Mutating an antibody Fv against translation initiation factor IF-1

A tyrosine in a surface loop, with a proline on one side and two aspartates on the other, is the most distinctive residue of this binding site. It belongs to translation initiation factor IF-1 from an Acidobacteriota bacterium, and the binder is an antibody Fv with a heavy and a light chain.

Target sequence: MTAGRGATGKLVEAVVEEELPNALFRLTLADRTQVLAHVGDKRANDFLRLLPGDRVEVRLSPYDDRRGRILRRVRQ

Starting Fv: VH: QVQLLQSGAELVRPGASVTLSCKASGYTFTSSFIHWVKQTPVRGLDWIGAFHPRTEIKASNQKVKGRAILTADKSSSTAYMELRSLTSEDSAVYYCTRLRSDDDGSVWGTGTTVTVSS VL: DVLMTQTPLSLPVSLGGQASISCRSSQSLLDPFGDQRLEWYLQKPGQSPKLLIYKASNRYSGVPDRFSGSGSGTDFTLKISRVETEDLGVYYCFQLVQPPLTFGGGTKLEIK

A model of the two together, with the target as the first chain:
């Protein structure tokens, strides 16, 4: 059965502000909005070293305010 | 006080479209998603979709098959849902709501009754 | 889709009595942020739904302490002690873990 996936969140670039417990991160978007994010399964090793100032690609939630999923680190 | 005031009842013919409005007050309209929910006696509450007025991020239930178009006018703090190609199954009460899972709490609109009569 | 199953559909109760409403989900409601994304709403006759409980067990501000939510994963319960006339209406559980967001079928709390 198709799982009601009628929504895909927006892909945006963000900057890591701080690491939080349980591998959560506070991010700042280009418009200065702050977003709470978790790391996707396939990219866990890449994100073990996320530091403040690192740039990441984030998929924003399509329904929940200020929530997102980190997909990858964006290199300089 | 946070309020969502919805437009009045609609009587429409099958095949037509209707646009429902939801005027927000008491909070920063652009800070939150506005969700839309359908209510009928038989099926209860069904989520239709969500739209964020600032980011324009959209989500919709695949069961509405693209017939619900969600928009907003930031200058008037008003969210809109256009429901197209109406059938009798679209007869329902439609709510807009600002959903929050925290101390701010969820706020629901007053509801708009849509009657599709043949 | 996450299926939300509420029982019972109708719950007659005496004033001052206790009520217990069950909500079961077809998938865990634990989100990646560690929250149980289950809410309880009351819709009184002629009114919009109003939030009672968020994150499975947290009472929203102003909700009397005779309302309590519990559960985790896929099994959740709303309990109402000392039922009053203002508590009558239809109760819904609601999941916010993934789209489409889905409600339970509702439980009508009524006298006797």
């Amino acid at each position: 059965m198709t799982a009601g996936r009628g929504a895909t969140g927006k892909l945006v670039e963000a900057v890591v502000e701080e690491e939080l417990p349980n591998a959560l991160f506070r991010l700042t978007l280009a418009d200065r909005t702050q977003v709470l994010a978790h790391v996707g399964d396939k990219r866990a090793n890449d994100f073990l070293r996320l530091l403040p100032g690192d740039r990441v690609e984030v998929r924003l939630s399509p329904y929940d305010d200020r929530r997102g999923r980190i997909l990858r680190r964006v290199r300089q | 006080q946070v309020q969502l005031l919805q437009s009045g009842a609609e009587l429409v013919r099958p095949g037509a479209s209707v646009t429902l409005s939801c005027k927000a007050s008491g909070y920063t309209f652009t800070s939150s998603f506005i969700h839309w929910v359908k209510q009928t006696p038989v099926r209860g509450l069904d989520w239709i979709g969500a739209f964020h007025p600032r980011t324009e991020i959209k989500a919709s239930n695949q069961k509405v098959k693209g017939r619900a178009i969600l928009t907003a006018d930031k200058s008037s703090s008003t969210a809109y849902m256009e429901l197209r190609s109406l059938t009798s199954e679209d007869s329902a009460v439609y709510y807009c709501t600002r959903l929050r899972s925290d101390d701010d709490g969820s706020v629901w609109g007053t509801g708009t009754t849509v009657t599709v009569s043949s | 889709d996450v299926l939300m199953t509420q029982t019972p559909l109708s719950l007659p109760v005496s004033l001052g009595g206790q009520a217990s409403i069950s909500c079961r989900s077809s998938q865990s409601l634990l989100d990646p942020f560690g929250d149980q994304r289950l809410e309880w709403y009351l819709q009184k006759p002629g009114q919009s739904p109003k939030l009672l409980i968020y994150k499975a067990s947290n009472r929203y501000s102003g909700v009397p302490d005779r309302f309590s939510g519990s559960g985790s994963g896929t099994d959740f319960t709303l309990k109402i002690s000392r039922v009053e006339t203002e508590d009558l209406g239809v109760y819904y559980c609601f999941q916010l873990v993934q789209p489409p967001l889905t409600f339970g079928g509702g439980t009508k709390l009524e006298i006797k």

All the structures and binding effects here are computed predictions, and none has been measured. Numbering runs sequentially along each chain, not by an antibody scheme, and the target's tyrosine is Tyr63. Antibody residues are labelled heavy or light, so any numbered residue without that label is the target's. Each variant is made from the parent, meaning the best design at that point, and compared with it.

1. Light P99S, in CDR-L3, is predicted to bind much more weakly. In the parent, the proline ring lies against the target's Tyr63. With serine, the complex cannot be modelled reliably, so there are no new contacts to inspect. Proline offers a nonpolar face and restricts the backbone, and a small polar residue probably gives up both advantages.

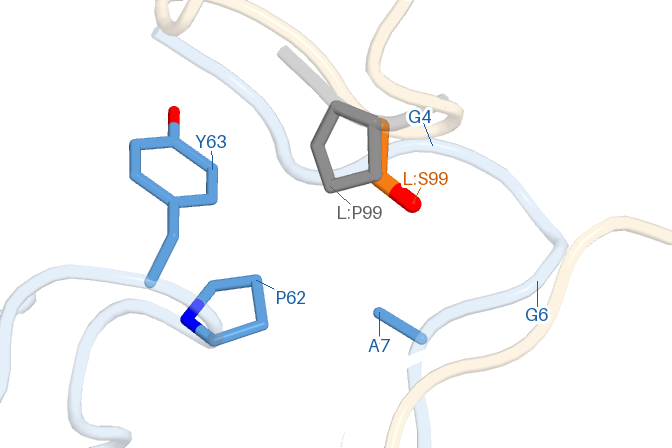
Light P99S near target Pro62 and Tyr63, with the old side chain in gray, the new one in orange and target residues in blue. Throughout, dashed lines are the polar contacts of just the one model drawn; the text counts only contacts that most of the models share.

2. Heavy R54S, in CDR-H2, is predicted to bind more tightly and becomes the parent. The arginine forms a salt bridge with the target's Asp31 and a hydrogen bond to Thr33, whereas serine makes no lasting contact. The contacts alone do not explain the gain. One possibility is that immobilizing and desolvating a long, charged side chain costs more than these interactions return.

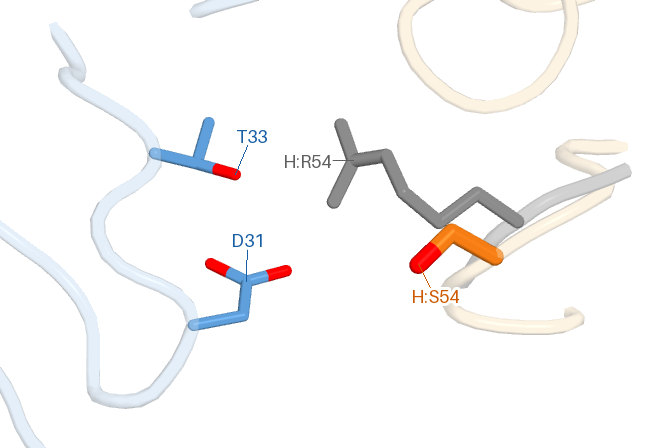
Heavy R54S beside target Asp31 and Thr33.

3. With light P99F, the Fv is expected to be a far weaker binder. Phenylalanine could in principle replace the proline's nonpolar contact with Tyr63, but no trustworthy arrangement of the complex emerges. Since a small polar residue and a large aromatic one both fare badly, the likely requirement is proline's compact shape or its hold on the CDR-L3 backbone.

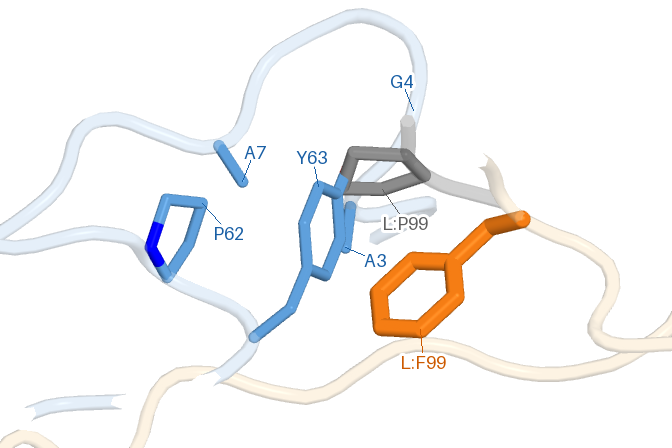
Light P99F with target Ala7, Pro62 and Tyr63.

4. Heavy S32T, in CDR-H1, gives a variant predicted to bind more weakly. Serine hydrogen-bonds to the target's Asp65, while threonine only rests against it. Also lost are the hydrogen bonds from the heavy Phe33 backbone to Asp65 and from heavy Ser101 to Arg67. Threonine keeps the hydroxyl, but its extra methyl may shift the loop enough to spoil the neighbouring backbone interaction.

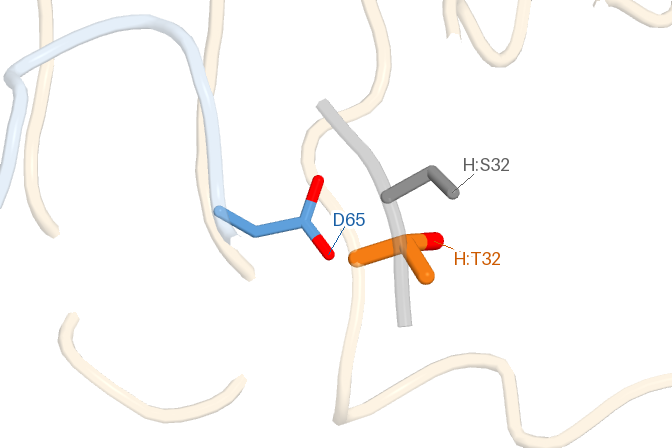
Heavy S32T next to target Asp65.

5. The CDR-L3 mutation light L96M is expected to make a stronger binder, and it is carried forward. Leucine contributes a backbone hydrogen bond to Tyr63, whereas methionine in this model fits against both Tyr63 and Asp64. Its flexible, unbranched side chain may follow the surface of the target loop more closely. The gain comes despite the loss of the hydrogen bond from heavy Ser101 to Arg67, which suggests that this bond is not the main problem in variant 4.

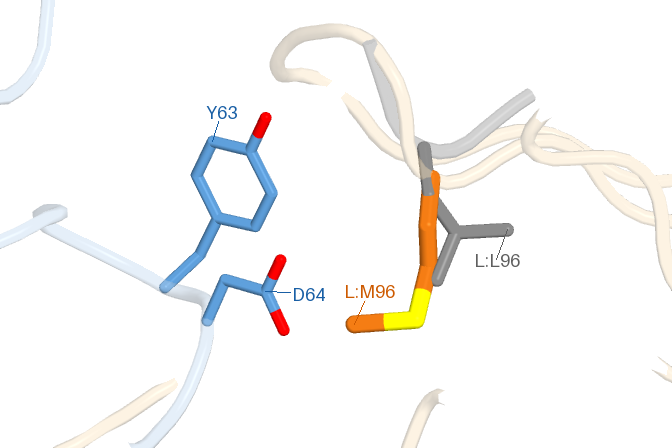
Light L96M alongside target Tyr63 and Asp64.

6. Heavy S31A, in CDR-H1, leaves predicted binding about the same, so the parent keeps its serine. Either residue makes only glancing contact with the target's Asp65. The hydroxyl seems to do little here, in contrast to the hydrogen-bonding serine next door.

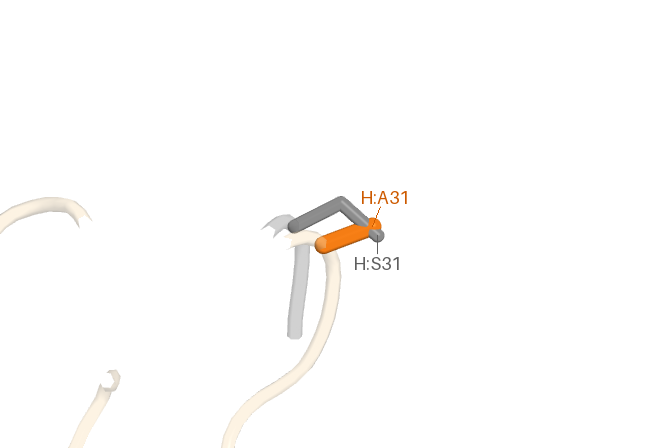
Heavy S31A, with no target residue near enough to be drawn.

7. Light P32F, in CDR-L1, is expected to be a much weaker binder. Proline sits against the target's His38, and so does phenylalanine. Elsewhere, light Asp31 and light Asp35 gain salt bridges to Arg67, while heavy Ser32 loses its hydrogen bond to Asp65. These changes suggest that a bulky residue in place of proline rearranges the interface, at a cost the new charge pairs do not cover.

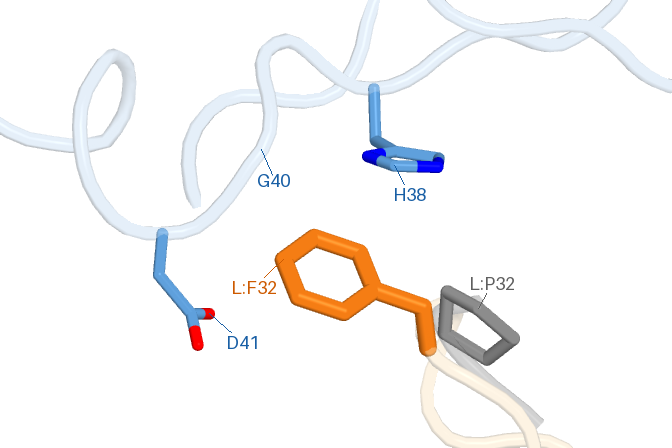
Light P32F near target His38, Gly40 and Asp41.

8. At the same position, light P32Y is predicted to bind far more weakly too. Tyrosine retains the His38 contact, and the same salt bridges to Arg67 appear. This time the heavy Ser32 hydrogen bond survives, so its loss cannot account for both results. The contacts show no clear cause, but lost backbone rigidity or excess bulk in CDR-L1 would fit both aromatic variants.

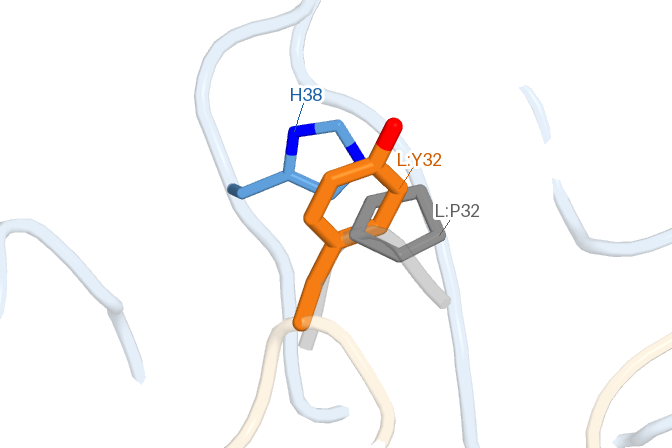
Light P32Y beside target His38.

9. For heavy F33V, in CDR-H1, the prediction is weaker binding. The phenylalanine spreads across the target's Pro62, Tyr63, Asp64 and Asp65, and its backbone hydrogen-bonds to Asp65. Valine preserves that bond but reaches only Asp65. Heavy Ala50 gains a contact with Tyr63, which apparently does not make up for the broad coverage of the ring.

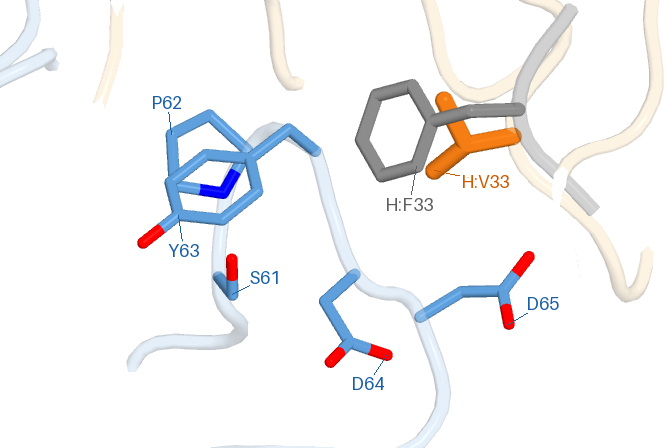
Heavy F33V with the target loop from Ser61 to Asp65.

10. Heavy H35Y, further along CDR-H1, is expected to give a far weaker binder. Histidine touches Tyr63 and hydrogen-bonds to its backbone, and the new tyrosine does both as well, so the contacts leave the drop unexplained. The longer side chain may only be able to maintain them with crowding or strain.

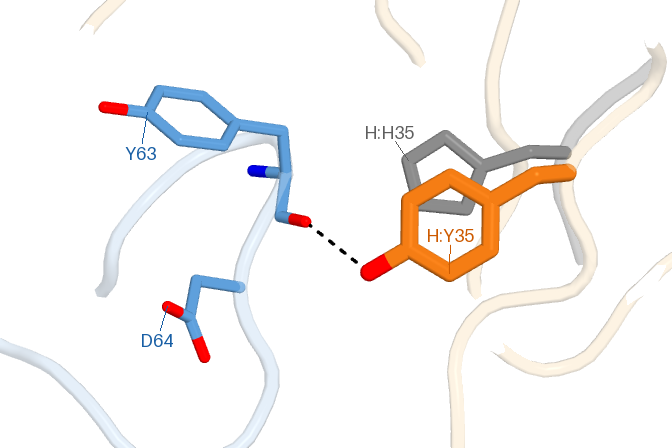
Heavy H35Y next to target Tyr63 and Asp64.

11. The CDR-L1 variant light R37L is predicted to bind much more weakly. In the parent, the arginine forms a salt bridge with the target's Asp64. The leucine variant yields no dependable model of the complex. A reasonable inference is that Asp64 needs a positive partner when the antibody covers it, and a short hydrocarbon side chain cannot serve.

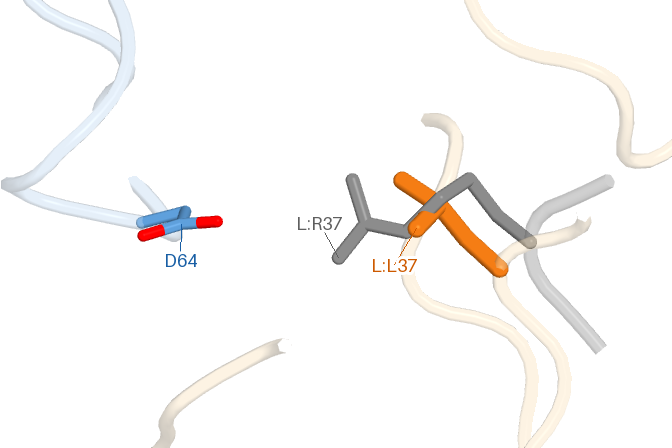
Light R37L near target Asp64.

12. Heavy R100V, in CDR-H3, is expected to be a weaker binder. The arginine has mixed surroundings, pairing with the target's Asp65 while lying close to the positive Arg66. Valine removes both the attraction and the repulsion, and only grazes Asp65. On balance the salt bridge seems worth having when nothing substantial replaces it.

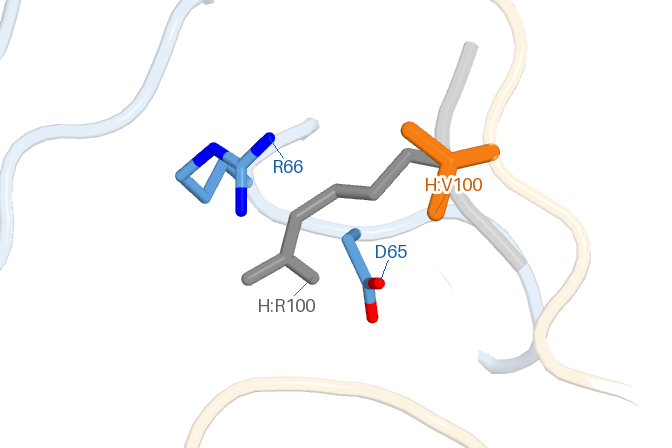
Heavy R100V with target Asp65 and Arg66.

13. With heavy F33W, predicted binding is far weaker. Phenylalanine covers the target from Pro62 to Asp65, but with tryptophan the binding geometry is too uncertain to describe. The larger ring system may simply not fit. Taken with the valine result, this points to a narrow size preference that phenylalanine satisfies.

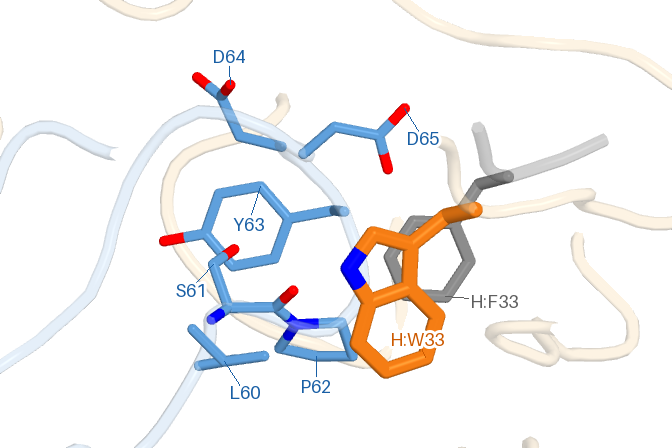
Heavy F33W beside target residues Leu60 to Asp65.

14. Heavy D102S, in CDR-H3, is predicted to bind about as tightly as the parent and is not kept. Aspartate forms a salt bridge with the target's Arg66, and serine has no consistent contact. That bridge appears to bring little net benefit, perhaps because water competes for the charges or because heavy Asp104 also pairs with Arg66.

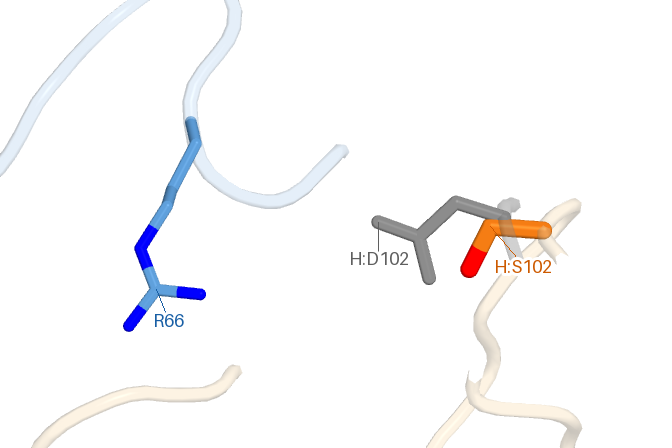
Heavy D102S near target Arg66.

15. Light R37Y is expected to make the Fv a much weaker binder. The arginine that pairs with Asp64 is gone, and as with leucine, the antibody cannot be placed on the target with any certainty. Tyrosine is large and can donate a hydrogen bond, but it is neutral. The two results together suggest that the positive charge matters, possibly along with arginine's reach.

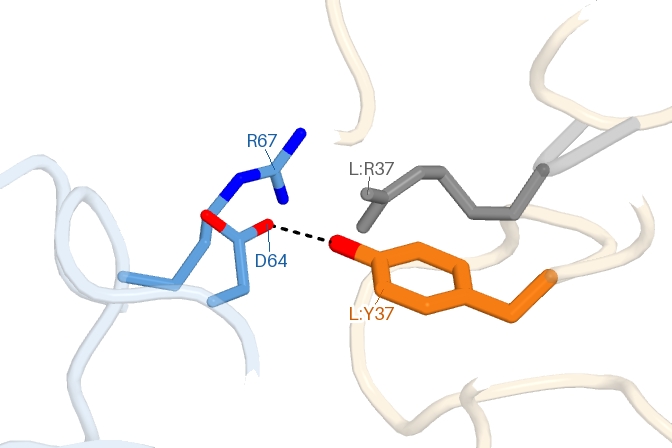
Light R37Y with target Asp64 and Arg67.

16. Light F33S, in CDR-L1, is predicted to bind far more weakly. The phenylalanine lies on a patch formed by the target's strand residues Leu24, Leu36, Ala37 and His38, together with Arg67. Serine touches only Leu24, and heavy Ser32 loses its hydrogen bond to Asp65. Uncovering this largely nonpolar patch is the likely cost. Light Asp31 and light Asp35 again gain salt bridges to Arg67 without rescuing the variant.

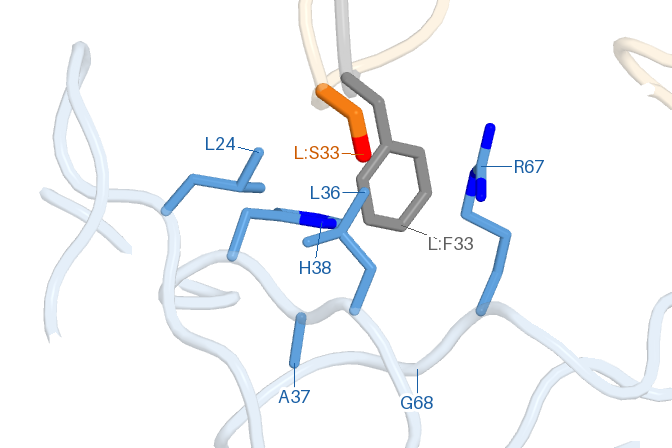
Light F33S among target Leu24, Leu36, Ala37, His38 and Arg67.

17. Heavy D104F, in CDR-H3, is predicted to bind more tightly and becomes the parent. The aspartate's salt bridge to Arg66 gives way to a ring lying against Asp65 and Arg66, plausibly a good trade because aromatic rings sit well on arginine side chains. Meanwhile, heavy Thr55 gains a backbone hydrogen bond to Lys10, heavy Asp102 pairs with Arg67, and heavy Arg100 is no longer close to Arg66. Against that, Asp65 loses its bonds with heavy Ser32 and heavy Arg100, and light Asp31 approaches the like-charged Asp64. With so much shifting, the benefit cannot be assigned to any single contact.

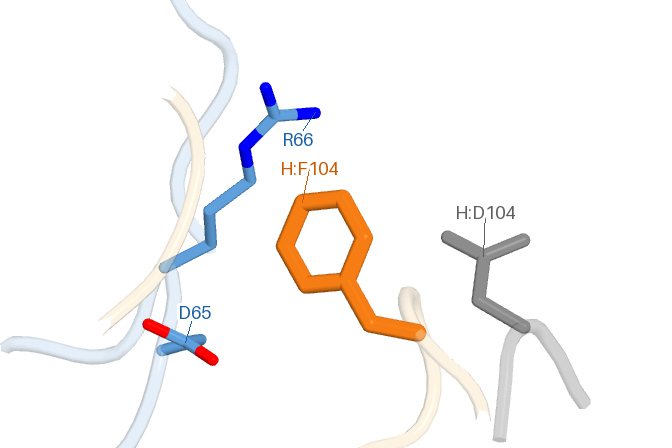
Heavy D104F alongside target Asp65 and Arg66.

18. The CDR-H2 mutation heavy I57L makes no real difference to predicted binding, and isoleucine stays. Isoleucine contacts the target's Lys10, Leu60 and Pro62. Leucine keeps Lys10 and Leu60 but exchanges Pro62 for Gly9, while heavy Ala50 comes into contact with Tyr63. This spot appears to accept either aliphatic shape.

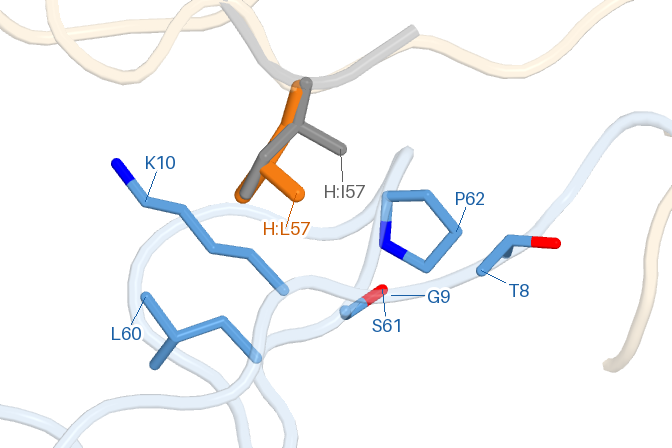
Heavy I57L near target Gly9, Lys10, Leu60 and Pro62.

The best design overall combines heavy R54S/D104F with light L96M. It is predicted to bind much more tightly than the starting Fv, and its interface is modelled with confidence.

Final Fv: VH: QVQLLQSGAELVRPGASVTLSCKASGYTFTSSFIHWVKQTPVRGLDWIGAFHPSTEIKASNQKVKGRAILTADKSSSTAYMELRSLTSEDSAVYYCTRLRSDDFGSVWGTGTTVTVSS VL: DVLMTQTPLSLPVSLGGQASISCRSSQSLLDPFGDQRLEWYLQKPGQSPKLLIYKASNRYSGVPDRFSGSGSGTDFTLKISRVETEDLGVYYCFQMVQPPLTFGGGTKLEIK

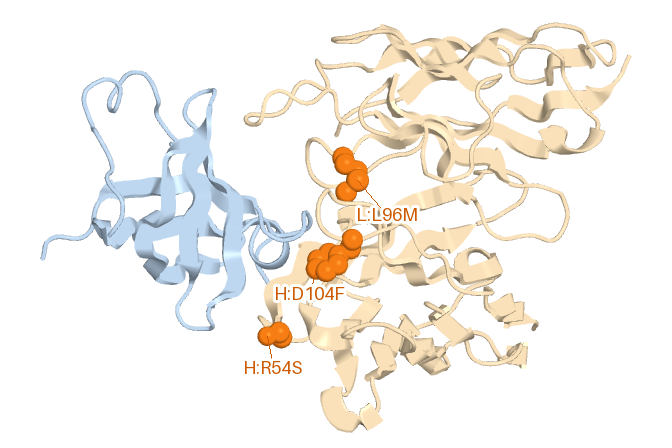
The whole final complex, with the target in pale blue, the Fv in pale orange and the side chains of heavy R54S/D104F and light L96M as orange spheres.

For this target, the predictions favor a close fit around the loop from Pro62 to Asp65. That means phenylalanine at heavy 33 to span the loop, histidine at heavy 35 and proline at light 99 against Tyr63, and arginine at light 37 to pair with Asp64. Light Val97 and light Leu101 also contact Tyr63, though neither is varied here. Methionine is preferred to leucine at light 96, but the final model shows it making a backbone hydrogen bond to Tyr63, so better packing is only a tentative explanation.

Beside that loop, the predictions favor phenylalanine at light 33 over the target's nonpolar strand patch, with proline at light 32 against His38. They prefer serine to threonine at heavy 32, serine to arginine at heavy 54, and an aromatic ring to aspartate at heavy 104, facing Arg66. Heavy 31, 57 and 102 tolerate the substitutions tried.

The changes to avoid, on these predictions, are replacing either light-chain contact proline, resizing the rings that meet the loop or the strand patch, and removing the positive charge opposite Asp64. Salt bridges need judging individually: the one to Asp64 appears central, whereas those to the target's Asp31 and Arg66 can be given up with equal or better predicted binding.